# Side-chain swaps in a nanobody against a DUF1573 domain-containing protein

The target is a DUF1573 domain-containing protein from Flavobacteriales.

Target sequence: MKNKLWLGIIALTLFSCEEKKESVKEETKEVAQQEQQNLEQAPVKEPIFSPIRRQEKLIKEAQEKPLTNLVISENHFDFKDIKQGETVEHQFEFTNSGKKPLIISAVKPGCGCTISEYTQEPILPGKKGFVTLKFNAMNFQGMVRKSAEVYANVEQLPIVLTFSANVIPQKK

Starting nanobody, numbered sequentially along the chain: QVQLQESGGGLVQAGGSLRLSCAASGSISDFDFAGWYRQAPGKQREFVAISWGNYTDYAGSVKGRFTISRDNAKNTVYLQMNSLEPEDTAVYYCNVFDGTSNYWGQGTQVTVSA

Predicted structure:
């Protein structure tokens, strides 16, 4: 109970930079139906903005389904040096190590990530699913580190995926 | 050893309905979960519907038109398919999980004519 509250507070400070609001909302079709009631359910007056309330709602909705377990082969990928203007992507693999269907209910990319692709169907026990993150380096230079949050019917949420790159400026 | 037998496929006019059945035999007494998948010619097998406990989930393309259900007394899983479209034409496969292993049926052809 209290550990989930800590993750919510930490996530708020990590999301101070906002990218286009639309992409974050539109990738979570089940979450959108429940979001309108999020703020009214806070039992204590917190100075917490909508990102923490949205995260708590995503966790609750993901965990309403019977829980399973997953194994992730990697949670960080280093693109190393990339050219400014490049678009790079990386696929993170999950294995359902439990005995219930694994449902990825939402993927929330952070600032600088583009729309991700992820396994929409249930991932059966022993089977693999994927989350693909894209990064367009057009408006960046130097070292970057970006993240995405994955929500599924597992106990520890969010699942945080990260990548890093060194964006080499290009002259026109 | 669990065996699955699908039935109820056939030819139907667009807008029509079919009900698929999947009867399980052998040592399976309860399903942890059961589902339906389909494969059109030249395409990969895709998810249609899944049921586990009191929960269901559907592919976006079939939500509101298809309903998965089961009859535990008959050890049978159903897929009610309404408002069928030509794009629903495929071989439909039943899947069940008994807590240890996944089992797949042989498939039943569904053809939806314009």

All structures and binding effects here come from computed models of the complex, and none is measured.

## D32N + Y55A + G99H

For the D32->N + Y55->A + G99->H mutant, the predicted strength of binding shrinks sharply. In the starting binder, D32 in CDR1 forms a salt bridge with target K100, and G99 in CDR3 grazes target K99. Y55 in CDR2 rests against target E64, K65 and P66 and hydrogen-bonds to the E64 backbone. The mutant cannot be placed reliably, so its contacts are unknown. The start remains the working design.

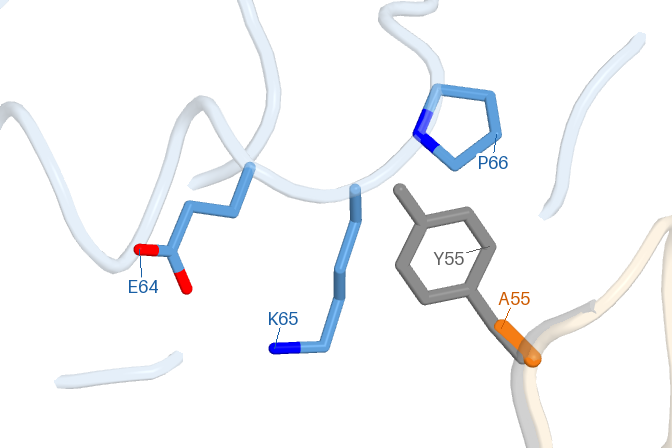
Y55->A laid onto the earlier design's pose near target E64, K65 and P66, with the old side chain gray, the new one orange and target residues blue. Each close-up shows one of several predicted models, with close polar atoms joined by dashes; some don't hold up in repeat predictions, and the text doesn't count them.

## Y55T + N95D

According to the prediction, Y55->T + N95->D makes the binder much worse at holding the target. Again no dependable pose emerges. Threonine lacks tyrosine's reach, while aspartate puts a charge where N95 in CDR3 brushed the nonpolar target L124. Either could be responsible.

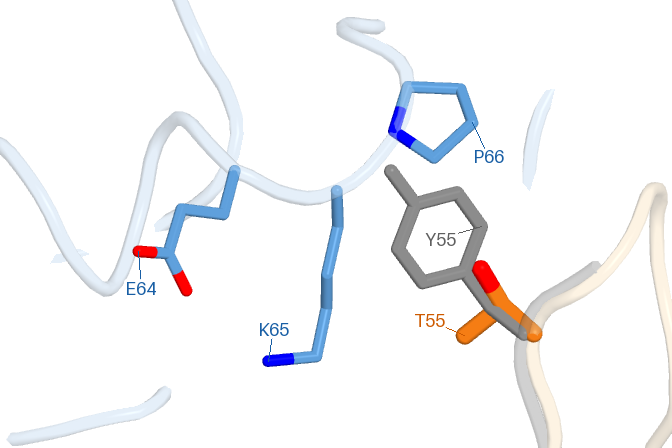
Y55->T laid onto the earlier design's pose near target E64, K65 and P66.

## F33L + Y55R

There is reason to expect that F33->L + Y55->R makes binding far weaker. F33 in CDR1 covered target P101, L124 and P125, and arginine brings a positive charge to where Y55 met target K65. Repulsion is plausible, but the pose is too uncertain to tell.

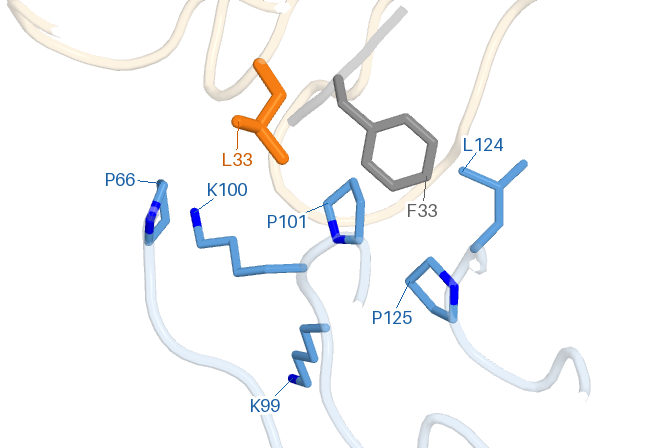
F33->L with target P66, K99, K100, P101, L124 and P125.

## F33I + G53D + D57Y

The change F33->I + G53->D + D57->Y gives a tighter predicted hold on the target. I33 keeps target P101 and P125 and trades L124 for K100. In CDR2, G53 had no lasting contact, whereas D53 touches target P66 and forms a salt bridge with K100. Y57 lies against target I103 and P122, which aspartate only skimmed, and hydrogen-bonds to the Q120 backbone.

Binder F97 loses target K99, but the new contacts presumably outweigh that. This mutant becomes the working design.

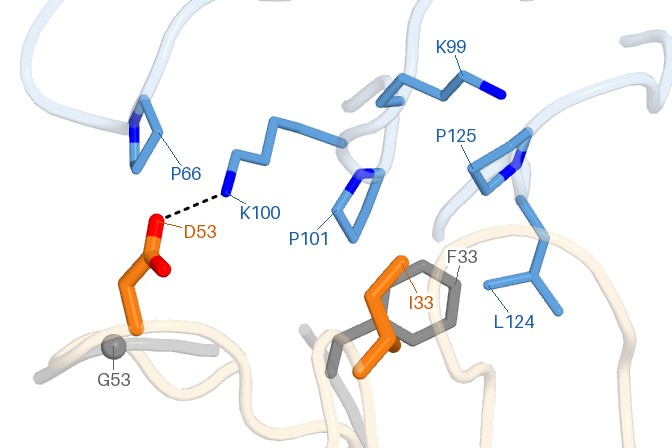
F33->I + G53->D with target P66, K99, K100, P101, L124 and P125.

## A34G + F97Y

In the presence of A34->G + F97->Y, modelled binding appears enhanced. In CDR3, F97 touched only target P125, while Y97 also reaches K99. Binder N102 gains a hydrogen bond to the P125 backbone. CDR1 position 34 has no regular contact in either form, so any effect there is probably indirect. Both swaps join the working design.

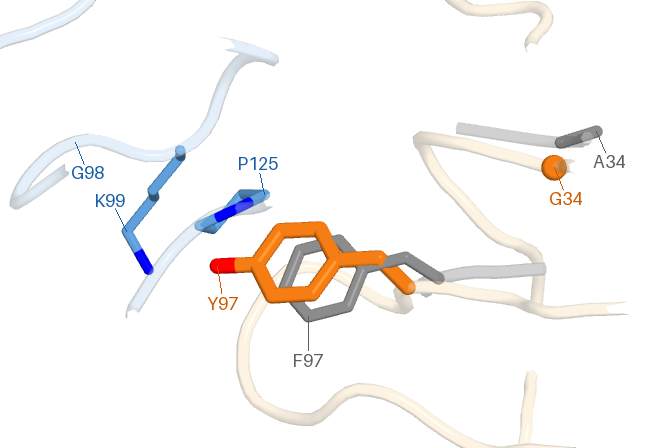
F97->Y + A34->G with target G98, K99 and P125.

## I50L + Y97H

Introduce I50->L + Y97->H and what you get is no real shift in predicted binding. In CDR2, L50 keeps isoleucine's contacts with target P101 and P122 and adds L124. H97 trades target K99 for L124 and hydrogen-bonds to the P125 backbone. Binder D32 and T100 gain polar contacts, while G99 and N102 lose theirs. The exchanges seem to cancel, and the working design stands.

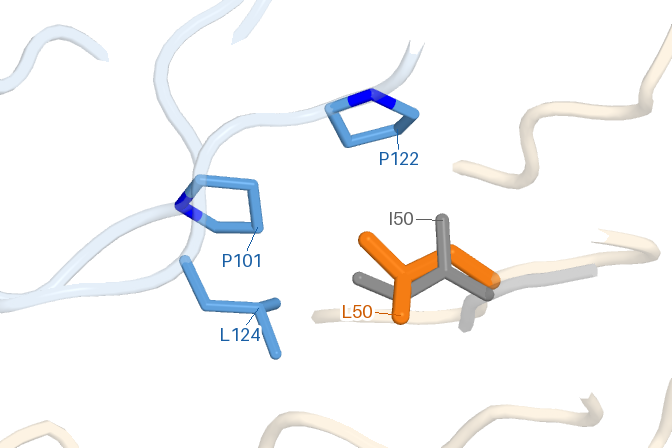
I50->L with target P101, P122 and L124.

## I50F + N95M

For the I50->F + N95->M mutant, the computed strength of binding drops steeply. F50 retains target P122 but loses P101, and M95 only grazes target L124, as asparagine did. Binder I33 and Y97 also shed contacts. A rigid ring may fit poorly against the two prolines, disturbing its neighbours.

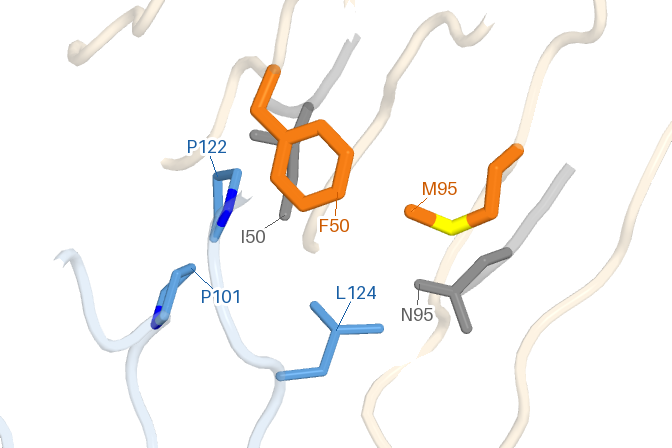
I50->F + N95->M with target P101, P122 and L124.

## Y55F + Y97W + G99Y

The prediction is that Y55->F + Y97->W + G99->Y leaves the binder much worse at holding the target. F55 still meets target K65 and P66 but, lacking a hydroxyl, loses the E64 hydrogen bond. W97 keeps only target P125. Y99 leans on target K99 in place of glycine's backbone hydrogen bond, and binder N102 loses its bond to P125. The added bulk may unsettle CDR3.

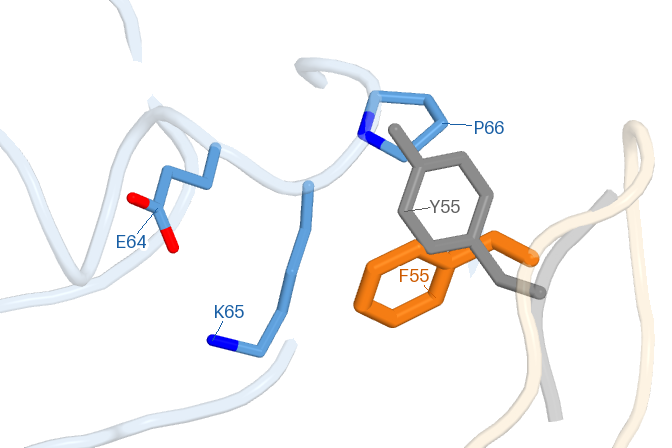
Y55->F with target E64, K65 and P66.

## I50V + D53V + N102D

Expect I50->V + D53->V + N102->D to make binding far weaker. The shorter V50 loses target P101, and uncharged V53 gives up the salt bridge to target K100. In CDR3, N102 sat against target L124 and bonded to the P125 backbone, whereas D102 merely brushes K127. Each swap removes an interaction, so none can be singled out.

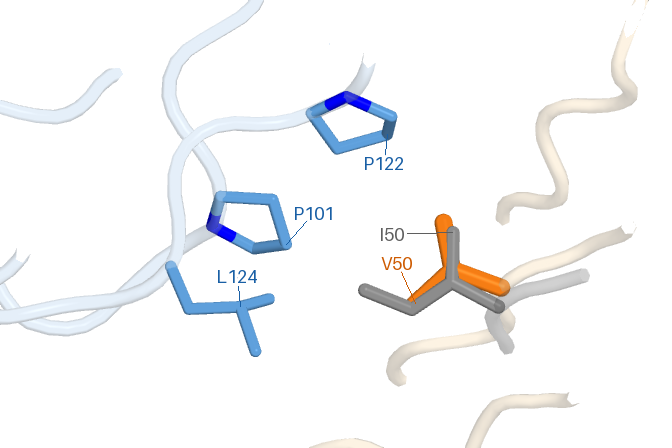
I50->V with target P101, P122 and L124.

## G34A + G99D + N102D

With G34->A + G99->D + N102->D, the modelled hold on the target is looser. A34, like glycine, stays clear of the target. D99 loses the backbone hydrogen bond to target K99, and D102 makes no lasting contact. Aspartate's side chain cannot donate a hydrogen bond as asparagine's does, which may explain the loss at target P125, although binder Y97 now bonds there. Nearby lysines evidently do not guarantee an acid a salt bridge.

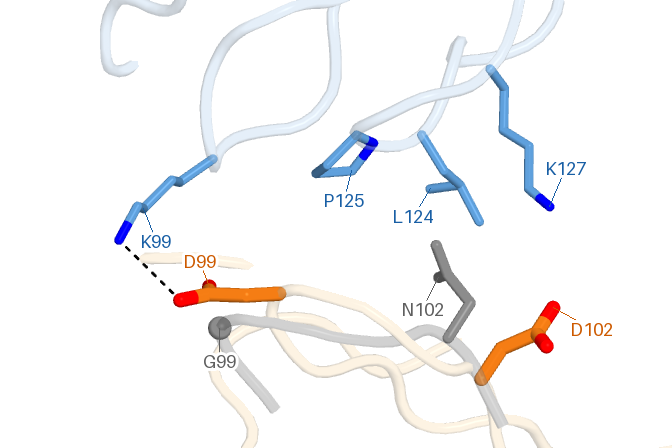
N102->D + G99->D with target K99, L124, P125 and K127.

## Y55H + Y97G

In the presence of Y55->H + Y97->G, predicted binding appears essentially unaffected. H55 keeps target K65 and P66 without the E64 hydrogen bond, and G97 loses both target K99 and P125. Binder G99 and N102 lose their hydrogen bonds too, while D53 gains target P66 and T100 bonds to target K99. The contacts do not readily explain such tolerance. The working design is unchanged.

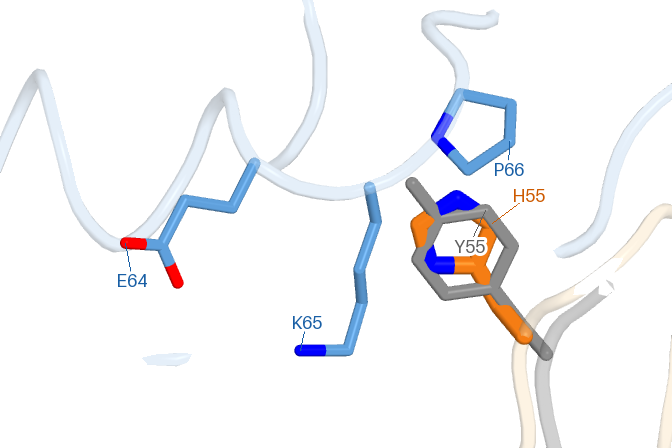
Y55->H with target E64, K65 and P66.

## I33F + N95M

Introduce I33->F + N95->M and computed binding stays about level. F33 trades target K100 back for L124, and M95 now settles against L124 as well. Neither swap is kept. Since methionine is tolerated here, I50->F is the likelier cause of the earlier drop with I50->F + N95->M.

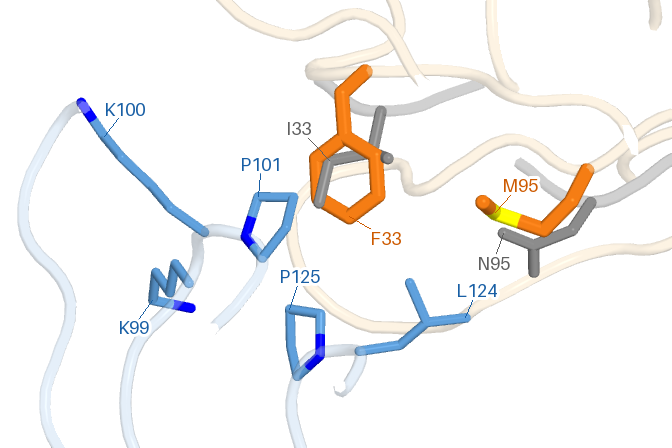
I33->F + N95->M with target K99, K100, P101, L124 and P125.

## D53S + Y97M + G99S

For the D53->S + Y97->M + G99->S mutant, the expected strength of binding shrinks greatly. Neutral S53 only skims target K100, with no salt bridge. M97 shifts from target K99 to L124 while keeping P125, and binder S99 and N102 lack the earlier hydrogen bonds to the target. Those bonds have been lost before at no net cost, which casts suspicion on the missing charge.

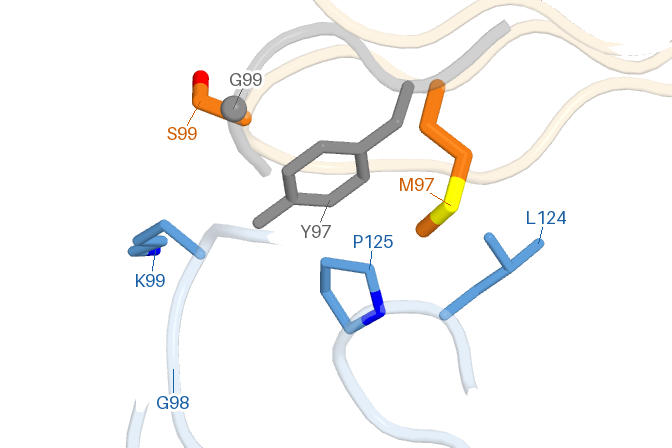
Y97->M + G99->S with target G98, K99, L124 and P125.

## D30S + Y57D

According to the prediction, D30->S + Y57->D makes the binder better at holding the target. CDR1 position 30 has no persistent contact either way. Y57 touched target K65, I103 and P122, whereas the restored aspartate meets only P122, and binder W52 loses target P66. The contacts do not account for the gain, though it suggests the tyrosine is dispensable. This mutant becomes the working design.

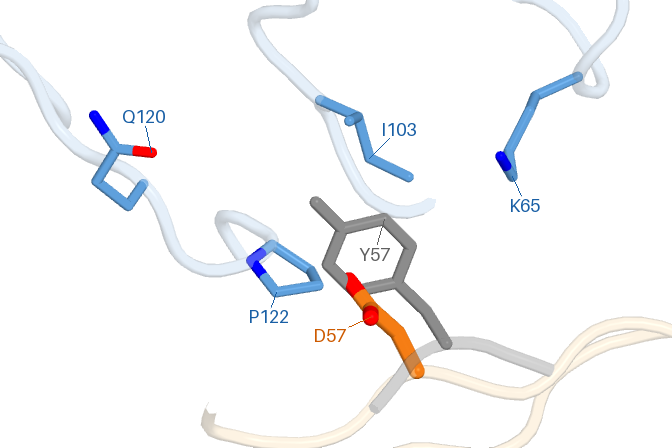
Y57->D with target K65, I103, Q120 and P122.

## Y55L + Y97F

There is reason to expect that Y55->L + Y97->F makes binding neither stronger nor weaker. L55 keeps only target P66, and binder W52 also slips off target K65. F97 meets target K99 and P125 just as tyrosine did. Neither hydroxyl seems essential here, and the working design keeps both tyrosines.

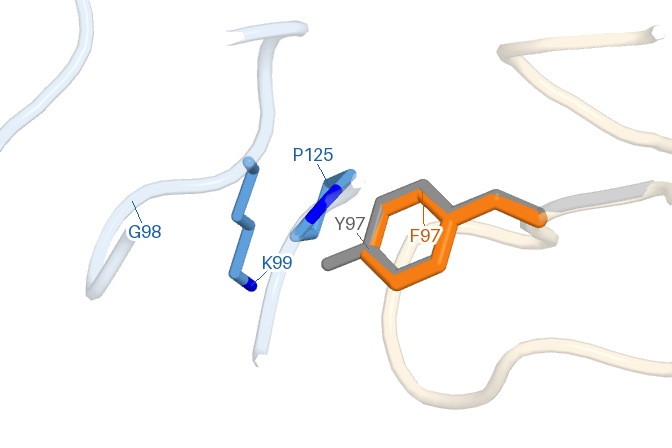
Y97->F with target G98, K99 and P125.

## W52F + D53E

The change W52->F + D53->E loosens the predicted hold on the target. In CDR2, F52 keeps target P101 and I103 but trades K65 for P66. E53 preserves the salt bridge to target K100 and adds contact with P66, while binder D57 loses target P122. The smaller ring or the longer acid may shift the loop, so charge alone seems insufficient.

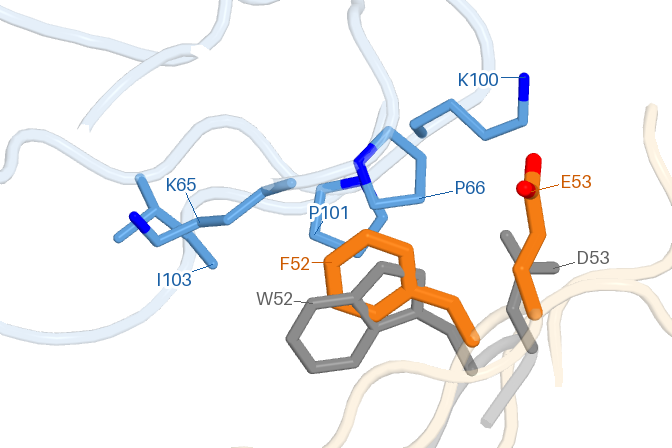
W52->F + D53->E with target K65, P66, K100, P101 and I103.

## D57T + N95L

In the presence of D57->T + N95->L, modelled binding appears about the same. T57 has only a glancing contact with target P122, L95 sits more closely against target L124, and binder I33 loses target K100. These small exchanges seem to balance, and the working design stands.

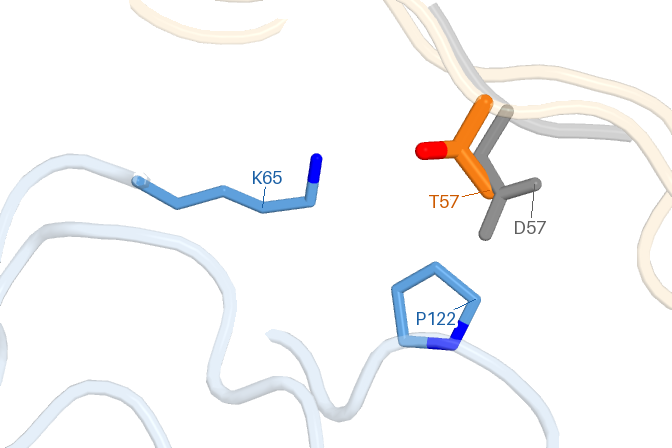
D57->T with target K65 and P122.

## The resulting design

The best design carries D30->S + F33->I + A34->G + G53->D + F97->Y. It is predicted to bind far better than the start, with a confidently modelled interface.

Final sequence: QVQLQESGGGLVQAGGSLRLSCAASGSISSFDIGGWYRQAPGKQREFVAISWDNYTDYAGSVKGRFTISRDNAKNTVYLQMNSLEPEDTAVYYCNVYDGTSNYWGQGTQVTVSA

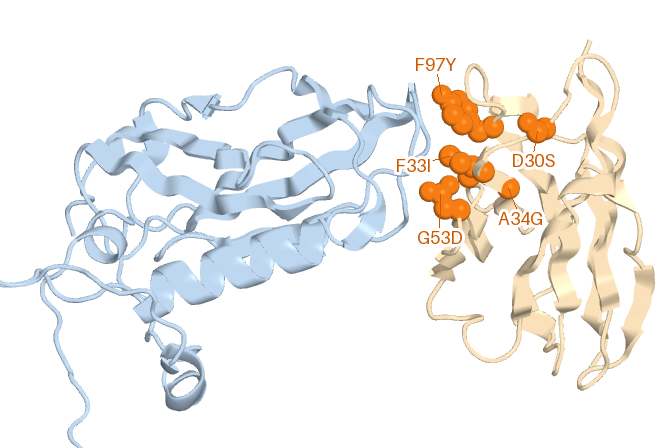
The whole final complex, with the target pale blue, the binder pale orange and side chains that differ from the start as orange spheres.

## What this target wants from a binder

The predictions favor nonpolar cover for the target's proline-rich surface. Binder I33 or F33 covers target P101 and P125, and I50 or L50 spans P101 and P122. Binder W52 meets target K65, P101 and I103. From the framework, F47 lies against target E121 and P122, and W104 against L124, though neither was varied.

Among polar contacts, the models favor binder D53 paired with target K100, along with G99 and N102, which hydrogen-bond to target K99 and P125. Every mutant replacing one of these three is predicted to bind worse, always alongside other swaps.

Binder Y55 suits target E64 to P66, and Y97 suits K99 and P125, but both tolerate some replacements. Positions 57 and 95 also offer latitude. The predictions argue against phenylalanine or valine at binder position 50, a neutral residue at 53, any side chain tried at 99 and aspartate at 102. Alanine, threonine and arginine at 55 also warrant caution, since each appears only in a mutant that could not be placed reliably.